Engineer: The target is the YolD-like protein from Secundilactobacillus: MKNMLENAELTAIEAYQNNQVIEVDYQENAVTAKLTGLVNFVSDHDYFYLTRHGKVTQIHFQDVLNIDILHKKWWQLQLQTV

The starting binder is a nanobody, numbered sequentially along its chain: QVQLVESGGGLVQAGGSLRLSCAASRRDLNILFTAWFRQAPGKEREFVAKIAWKGGFTTYGDSVKGRFTISRDNAEYLVYLQMDSLKPEDTAVYYCAAQELIRRGKELFVSDYWGQGTQVTVSS

Here is the predicted structure of the unmutated complex.
């Protein structure tokens, strides 16, 4: 069975390749956060960038507690369309 | 200021083809993706196609999948939209858009750029 770190990387790569919005629960310095956004960059085995409303958050795979792909239109979070 | 300039629009018969180009006025930008949108009169702007610069991954809107192809030139400064099997419902102003990654100190931002649009008219 794949561990959470490997699952987080594979899910982030899938979302990046397919322009899918994700929801991520992650921890940094004992603080738990939840963020929804678009994966705009994935590093090899270390981190990814999550973009929401013009802001970019760097999230390390080792800090991911949960990651889900959502069925939302990616451009509604990134670009004004209408 | 960064400007995106679309070209290649025009009038074409149904079943025909056109190739749109999108060029940026600067080459030193760290672009995350380039995308095409379109807007017909009285309608909301519709997603057409996107290409990610890392990995070259592409996605398409449902209405154009299988007919349109987004690609980029090796220099990474030109993005194309090849439009095949055109239909009258493809008539619209086509806009390219790009999103730049900006580092300011320890913070990361994105900035969005839009072109002025190019008209595509498909006659029956």
């Amino acid at each position: 069975m794949k561990n959470m770190l490997e699952n987080a990387e594979l899910t982030a790569i899938e979302a990046y390749q397919n322009n899918q919005v994700i929801e991520v629960d992650y921890q940094e310095n004992a603080v738990t956060a939840k963020l929804t956004g678009l994966v705009n960059f994935v590093s090899d085995h270390d981190y990814f960038y999550l973009t929401r409303h013009g802001k970019v958050t760097q999230i390390h795979f080792q800090d991911v507690l949960n990651i889900d792909i959502l069925h939302k239109k990616w451009w509604q979070l990134q670009l004004q369309t209408v | 200021q960064v400007q995106l300039v679309e070209s290649g629009g025009g009038l074409v018969q149904a079943g025909g083809s056109l190739r749109l180009s999108c060029a940026a006025s600067r080459r030193d930008l760290n672009i995350l993706f380039t995308a095409w949108f379109r807007q017909a009169p009285g309608k909301e702007r519709e997603f057409v196609a996107k290409i990610a610069w890392k990995g070259g991954f592409t996605t398409y809107g449902d209405s154009v999948k299988g007919r349109f192809t987004i690609s980029r030139d090796n220099a990474e400064y030109l993005v194309y939209l090849q439009m095949d099997s055109l239909k009258p419902e493809d008539t619209a102003v086509y806009y390219c858009a790009a999103q730049e990654l900006i580092r300011r100190g320890k913070e990361l931002f994105v900035s969005d750029y839009w072109g002025q649009g190019t008209q595509v008219t498909v006659s029956s």

Analyst: All structures and binding outcomes here are computed, not measured.

Engineer: Could L32F+V110T cost the binder some of its grip?

Analyst: No, the predicted grip tightens, and this variant becomes the parent. In CDR1, L32 touches only the target's N40, while the larger F32 ring also reaches Y49 and T51. In CDR3, T110 gives up valine's packing but keeps the backbone hydrogen bond to the target's G54. The broader aromatic contact may explain the gain, though the mutations come together.

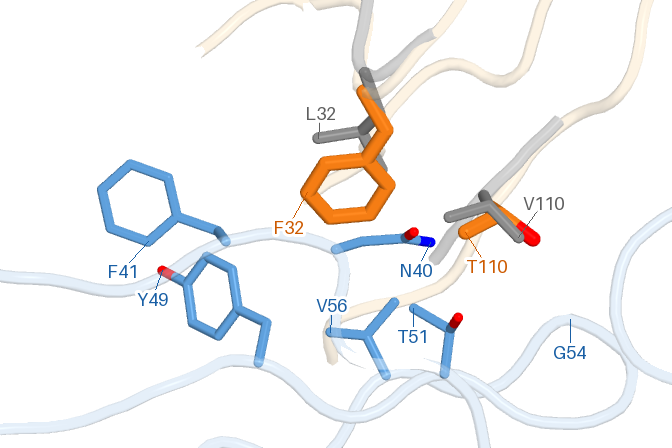
L32F+V110T near the target's N40, Y49, T51 and G54, with old side chains gray, new ones orange and target residues blue. Only one of the repeated predictions is pictured each time, with dashes for its possible hydrogen bonds; only those that persist from model to model count as bonds in the text.

Engineer: Up, down or flat: how does F32Y+D112E affect binding?

Analyst: Down, by prediction, so the parent stays. Y32 loses the target's Y49 and T51, perhaps because its hydroxyl fits poorly there. In CDR3, the longer E112 still lies against the target's L79 but loses aspartate's hydrogen bond to the Q80 backbone.

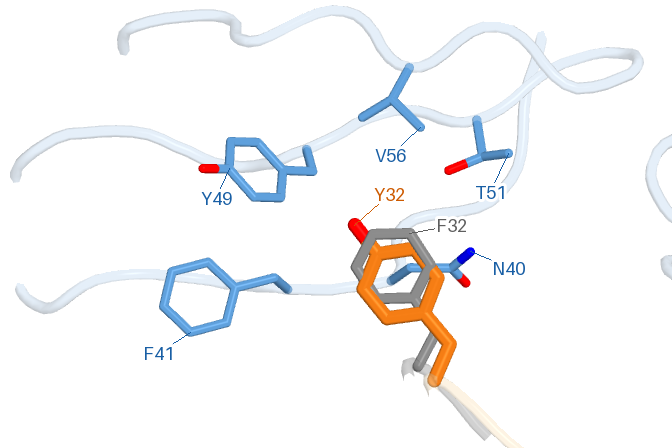
F32Y beside the target's N40, Y49 and T51.

Engineer: Suppose we introduce Q99W+L108F. What happens?

Analyst: Predicted binding weakens sharply. The amide of Q99, in CDR3, hydrogen-bonds to the target's N40 and Q78 backbone, whereas tryptophan merely rests against Q78. F108, in the same loop, keeps the target's V56 but loses Y49. Both rings may be too bulky, and neither is kept.

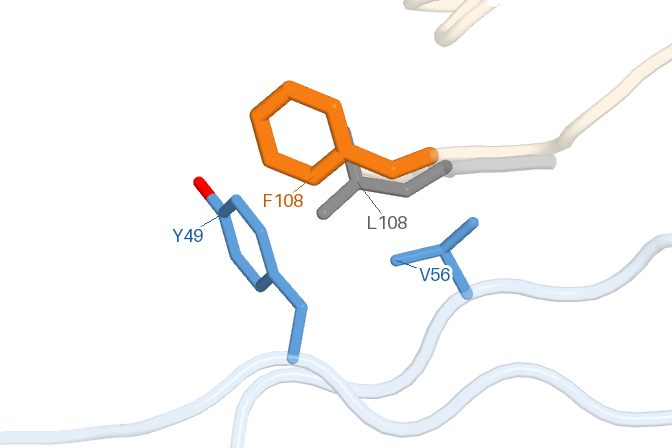
L108F beside the target's Y49 and V56.

Engineer: With F57Y+D112H, would the binder hold on more firmly?

Analyst: Yes, more firmly in the model, and this is the new parent. In CDR2, Y57 keeps the ring against the target's Y16 and Q17 and adds a hydrogen bond to Q17. H112 preserves the contact with the target's L79 and the bond to the Q80 backbone, and now packs against Q80 too. Either addition could help.

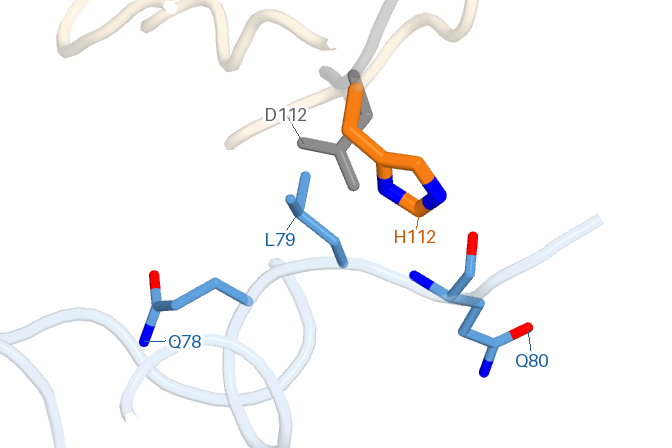
D112H beside the target's Q78, L79 and Q80.

Engineer: Could Y57V+R103P loosen the grip?

Analyst: Yes, it is predicted to loosen, so we keep the parent. Valine touches the target's Q17 but cannot hydrogen-bond through its side chain, and it no longer reaches Y16. In CDR3, R103 only grazes the target's Y49, and proline makes no lasting contact, though it might reshape the loop.

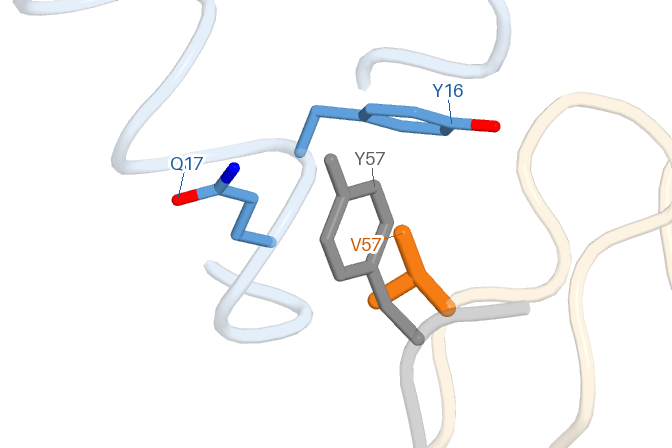
Y57V beside the target's Y16 and Q17.

Engineer: Up, down or flat for F33Y+L101I?

Analyst: Far down in the prediction, and both are dropped. F33, in CDR1, lies against the target's W74 and L79, but tyrosine keeps only W74. A hydroxyl may be unwelcome in that greasy patch. I101 in CDR3 gains packing on the target's Y49, while the binder's A35 loses W74 and H112 loses Q80.

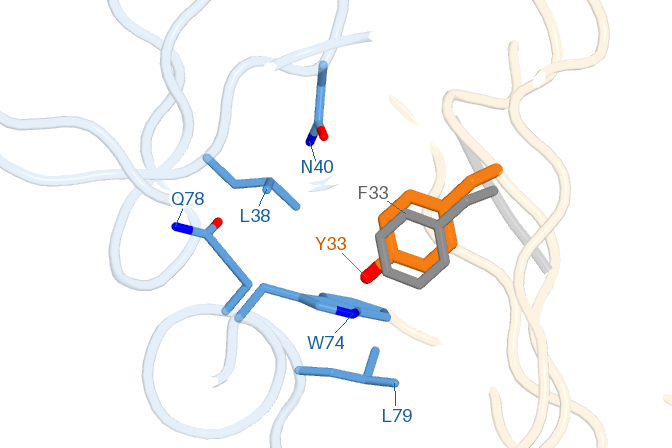
F33Y beside the target's W74, Q78 and L79.

Engineer: Suppose we make T59G+T110V.

Analyst: Binding is expected to weaken greatly, so the parent stands. T59, in CDR2, packs against the target's N18 and N19 and hydrogen-bonds to N19. Glycine loses all of that. V110 restores the starting residue and keeps the backbone bond to the target's G54. I suspect the missing threonine at 59, but the pair doesn't isolate it.

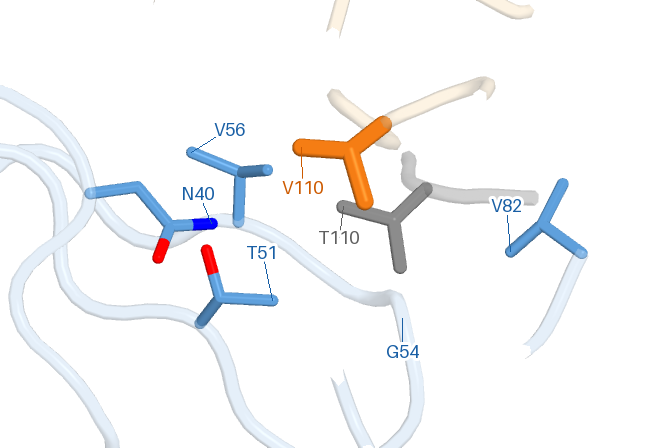
T110V beside the target's T51, G54 and V56.

Engineer: Would Y57L+A98G give a firmer hold?

Analyst: No, the modelled hold is much weaker, and neither is kept. Leucine still touches the target's Y16 and Q17 but lacks the ring and the hydrogen bond. Position 98, at the base of CDR3, makes no stable contact either way, though glycine could make the loop floppier.

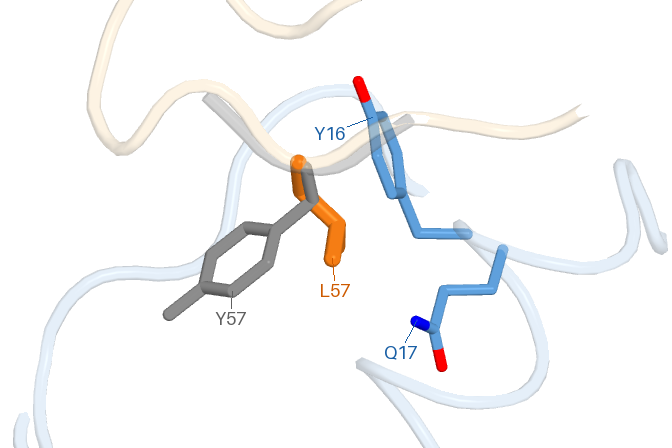
Y57L beside the target's Y16 and Q17, with the old binder laid onto the new pose.

Engineer: Could A97K+L101I cost us grip?

Analyst: Yes, a great deal by prediction, so the parent remains. A97, where CDR3 begins, brushes the target's L79. The long, charged lysine brushes Q78 instead, and the binder's H112 loses L79 and its bond to Q80. I101 packs on the target's Y49 and V56, which leucine only skims, yet both variants carrying it fare poorly. Extra local contact may not offset disruption elsewhere.

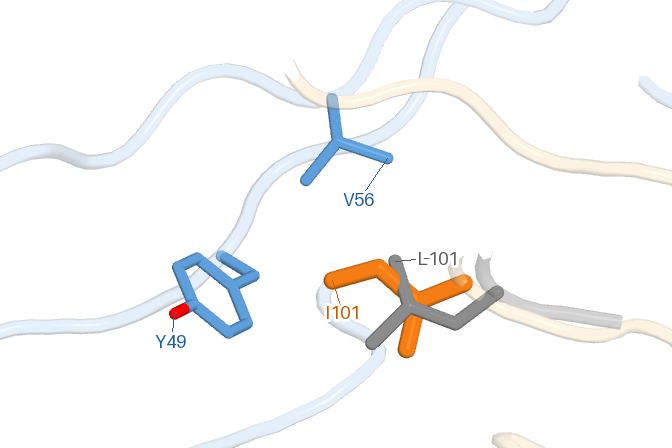
L101I beside the target's Y49 and V56.

Engineer: Up, down or flat for Q99T+T110F?

Analyst: Steeply down in the model, which cannot place this binder reliably, so it is set aside. Threonine may be too short for Q99's bonds to the target's N40 and Q78, and phenylalanine may crowd the backbone pairing with G54. Those reasons rest on the parent's contacts alone.

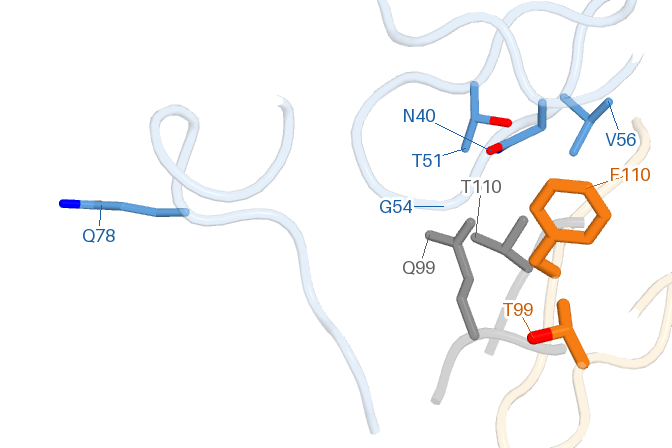
Q99T+T110F near the target's N40, T51, G54 and Q78.

Engineer: What happens if we introduce G55F+F109Y?

Analyst: Predicted binding improves, giving a new parent. G55, in CDR2, has no steady contact, whereas phenylalanine packs against the target's Y16, although the binder's K54 loses its backbone bond to that residue. Position 109, in CDR3, only skims the target's G54 and V56 with either ring. The new aromatic contact is the likelier contributor.

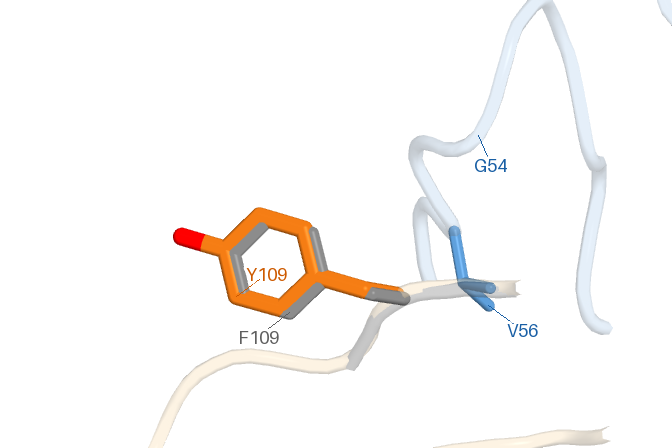
F109Y near the target's G54 and V56.

Engineer: Would the binder hold more firmly with R103T+L108I?

Analyst: No, less firmly by prediction, and the parent is unchanged. T103 loses arginine's faint contact with the target's Y49. I108 still packs against the target's Y49 and V56, but the backbone bond to V56 disappears. Branching closer to the backbone may alter how the loop sits.

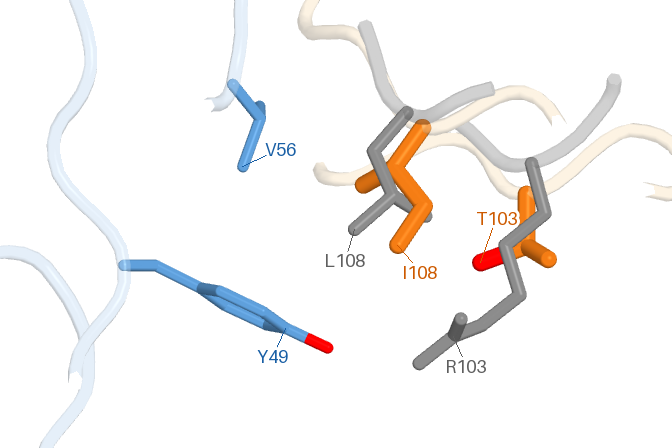
R103T+L108I near the target's Y49 and V56.

Engineer: Could K54R+T110W weaken the grip?

Analyst: Yes, the predicted loss is large, with no trustworthy bound structure, so both are discarded. In the parent, K54 in CDR2 lies against the target's F41, and T110 pairs with the G54 backbone. Arginine keeps the charge but has a broader tip. Tryptophan puts a big ring at 110 again, which suggests crowding without proving it.

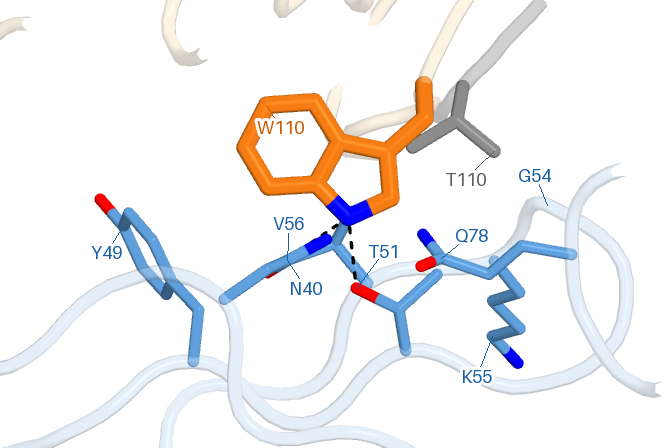
T110W near the target's Y49, T51, G54 and V56.

Engineer: Up, down or flat for W53I+K106G?

Analyst: Up, in the prediction, and this becomes the parent. Neither 53 in CDR2 nor 106 in CDR3 steadily touches the target, before or after, so the contacts don't explain the gain. A change in loop shape is only a guess.

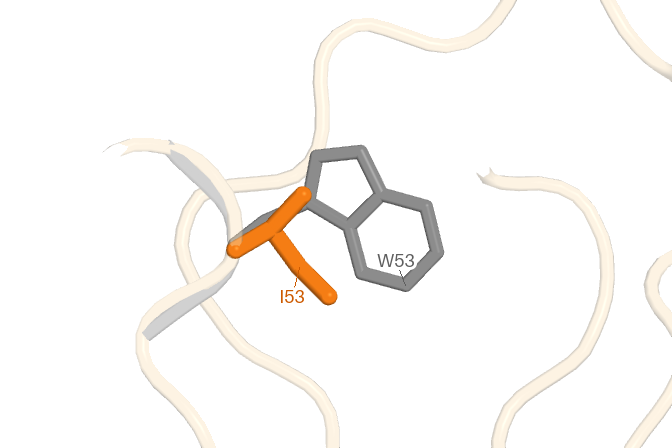
W53I, with no target residue close enough to be drawn.

Engineer: Suppose we introduce Y57I+Y109V.

Analyst: Binding is expected to fall a long way, so neither carries forward. I57 touches the target's Y16 and Q17, as Y57 does in this parent, and V109 remains peripheral. However, the binder's F55 loses the target's Y16 and F41, and F32 loses T51. The removed rings may help position other interface residues.

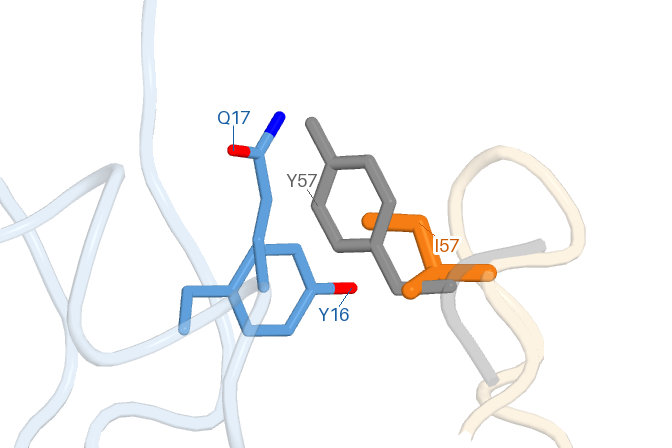
Y57I beside the target's Y16 and Q17.

Engineer: Would Y57R+L108I make the hold firmer?

Analyst: No, the computed hold is far weaker, and the binder's placement is too uncertain to read contacts. Arginine replaces the ring against the target's Y16 and Q17 with a flexible, charged chain, while isoleucine alters the residue facing Y49 and V56. Either could contribute, and the parent stays.

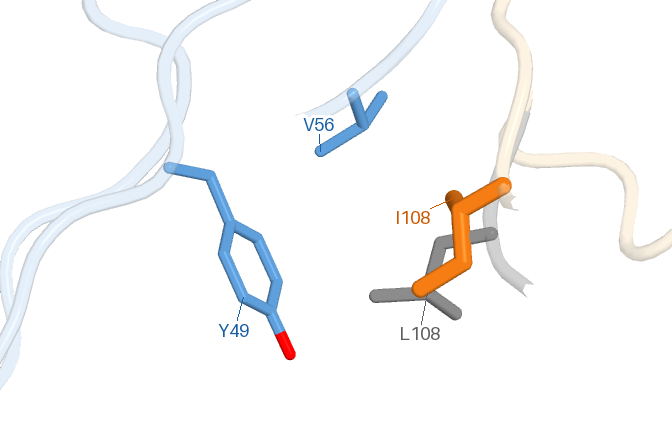
L108I beside the target's Y49 and V56.

Engineer: Which design is best overall?

Analyst: The one carrying L32F+W53I+G55F+F57Y+K106G+F109Y+V110T+D112H. It is predicted to bind far better than the start, with a confidently modelled interface.

Its sequence is: QVQLVESGGGLVQAGGSLRLSCAASRRDLNIFFTAWFRQAPGKEREFVAKIAIKFGYTTYGDSVKGRFTISRDNAEYLVYLQMDSLKPEDTAVYYCAAQELIRRGGELYTSHYWGQGTQVTVSS

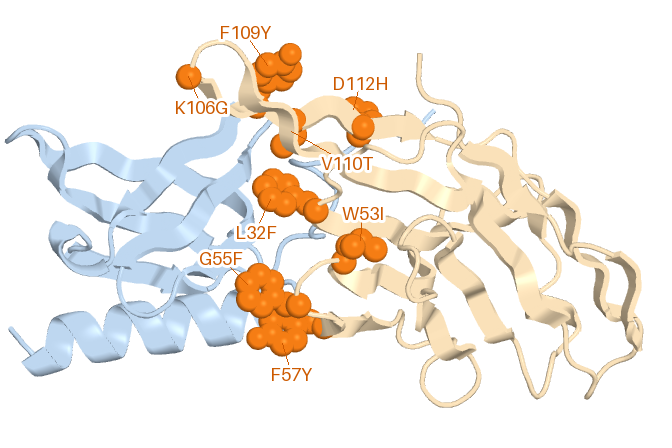
The whole final complex, with the target pale blue, the binder pale orange and side chains that differ from the start as orange spheres.

Engineer: What does this target want from a binder?

Analyst: The predictions favor hydrophobic cover for the target's W74, W75 and L79, supplied by the binder's F33, A35 and framework F37, F47 and W114. They favor phenylalanine at binder position 32 against the target's N40, Y49 and T51, leucine at 108 against Y49 and V56, and rings at 55 and 57 around Y16.

The favored polar partners are the binder's K50 and T59 for the target's N19, Q99 for N40 and Q78, and H112 and W114 for the Q80 backbone. A small residue at binder position 110 pairs its backbone with the target's G54.

The predictions disfavor variants with tyrosine at binder position 32 or 33, a non-aromatic residue at 57, glycine at 59, lysine at 97, a replacement for Q99, L101 or L108, or a big ring at 110. Every mutation comes paired with another, so each single-position preference is an inference.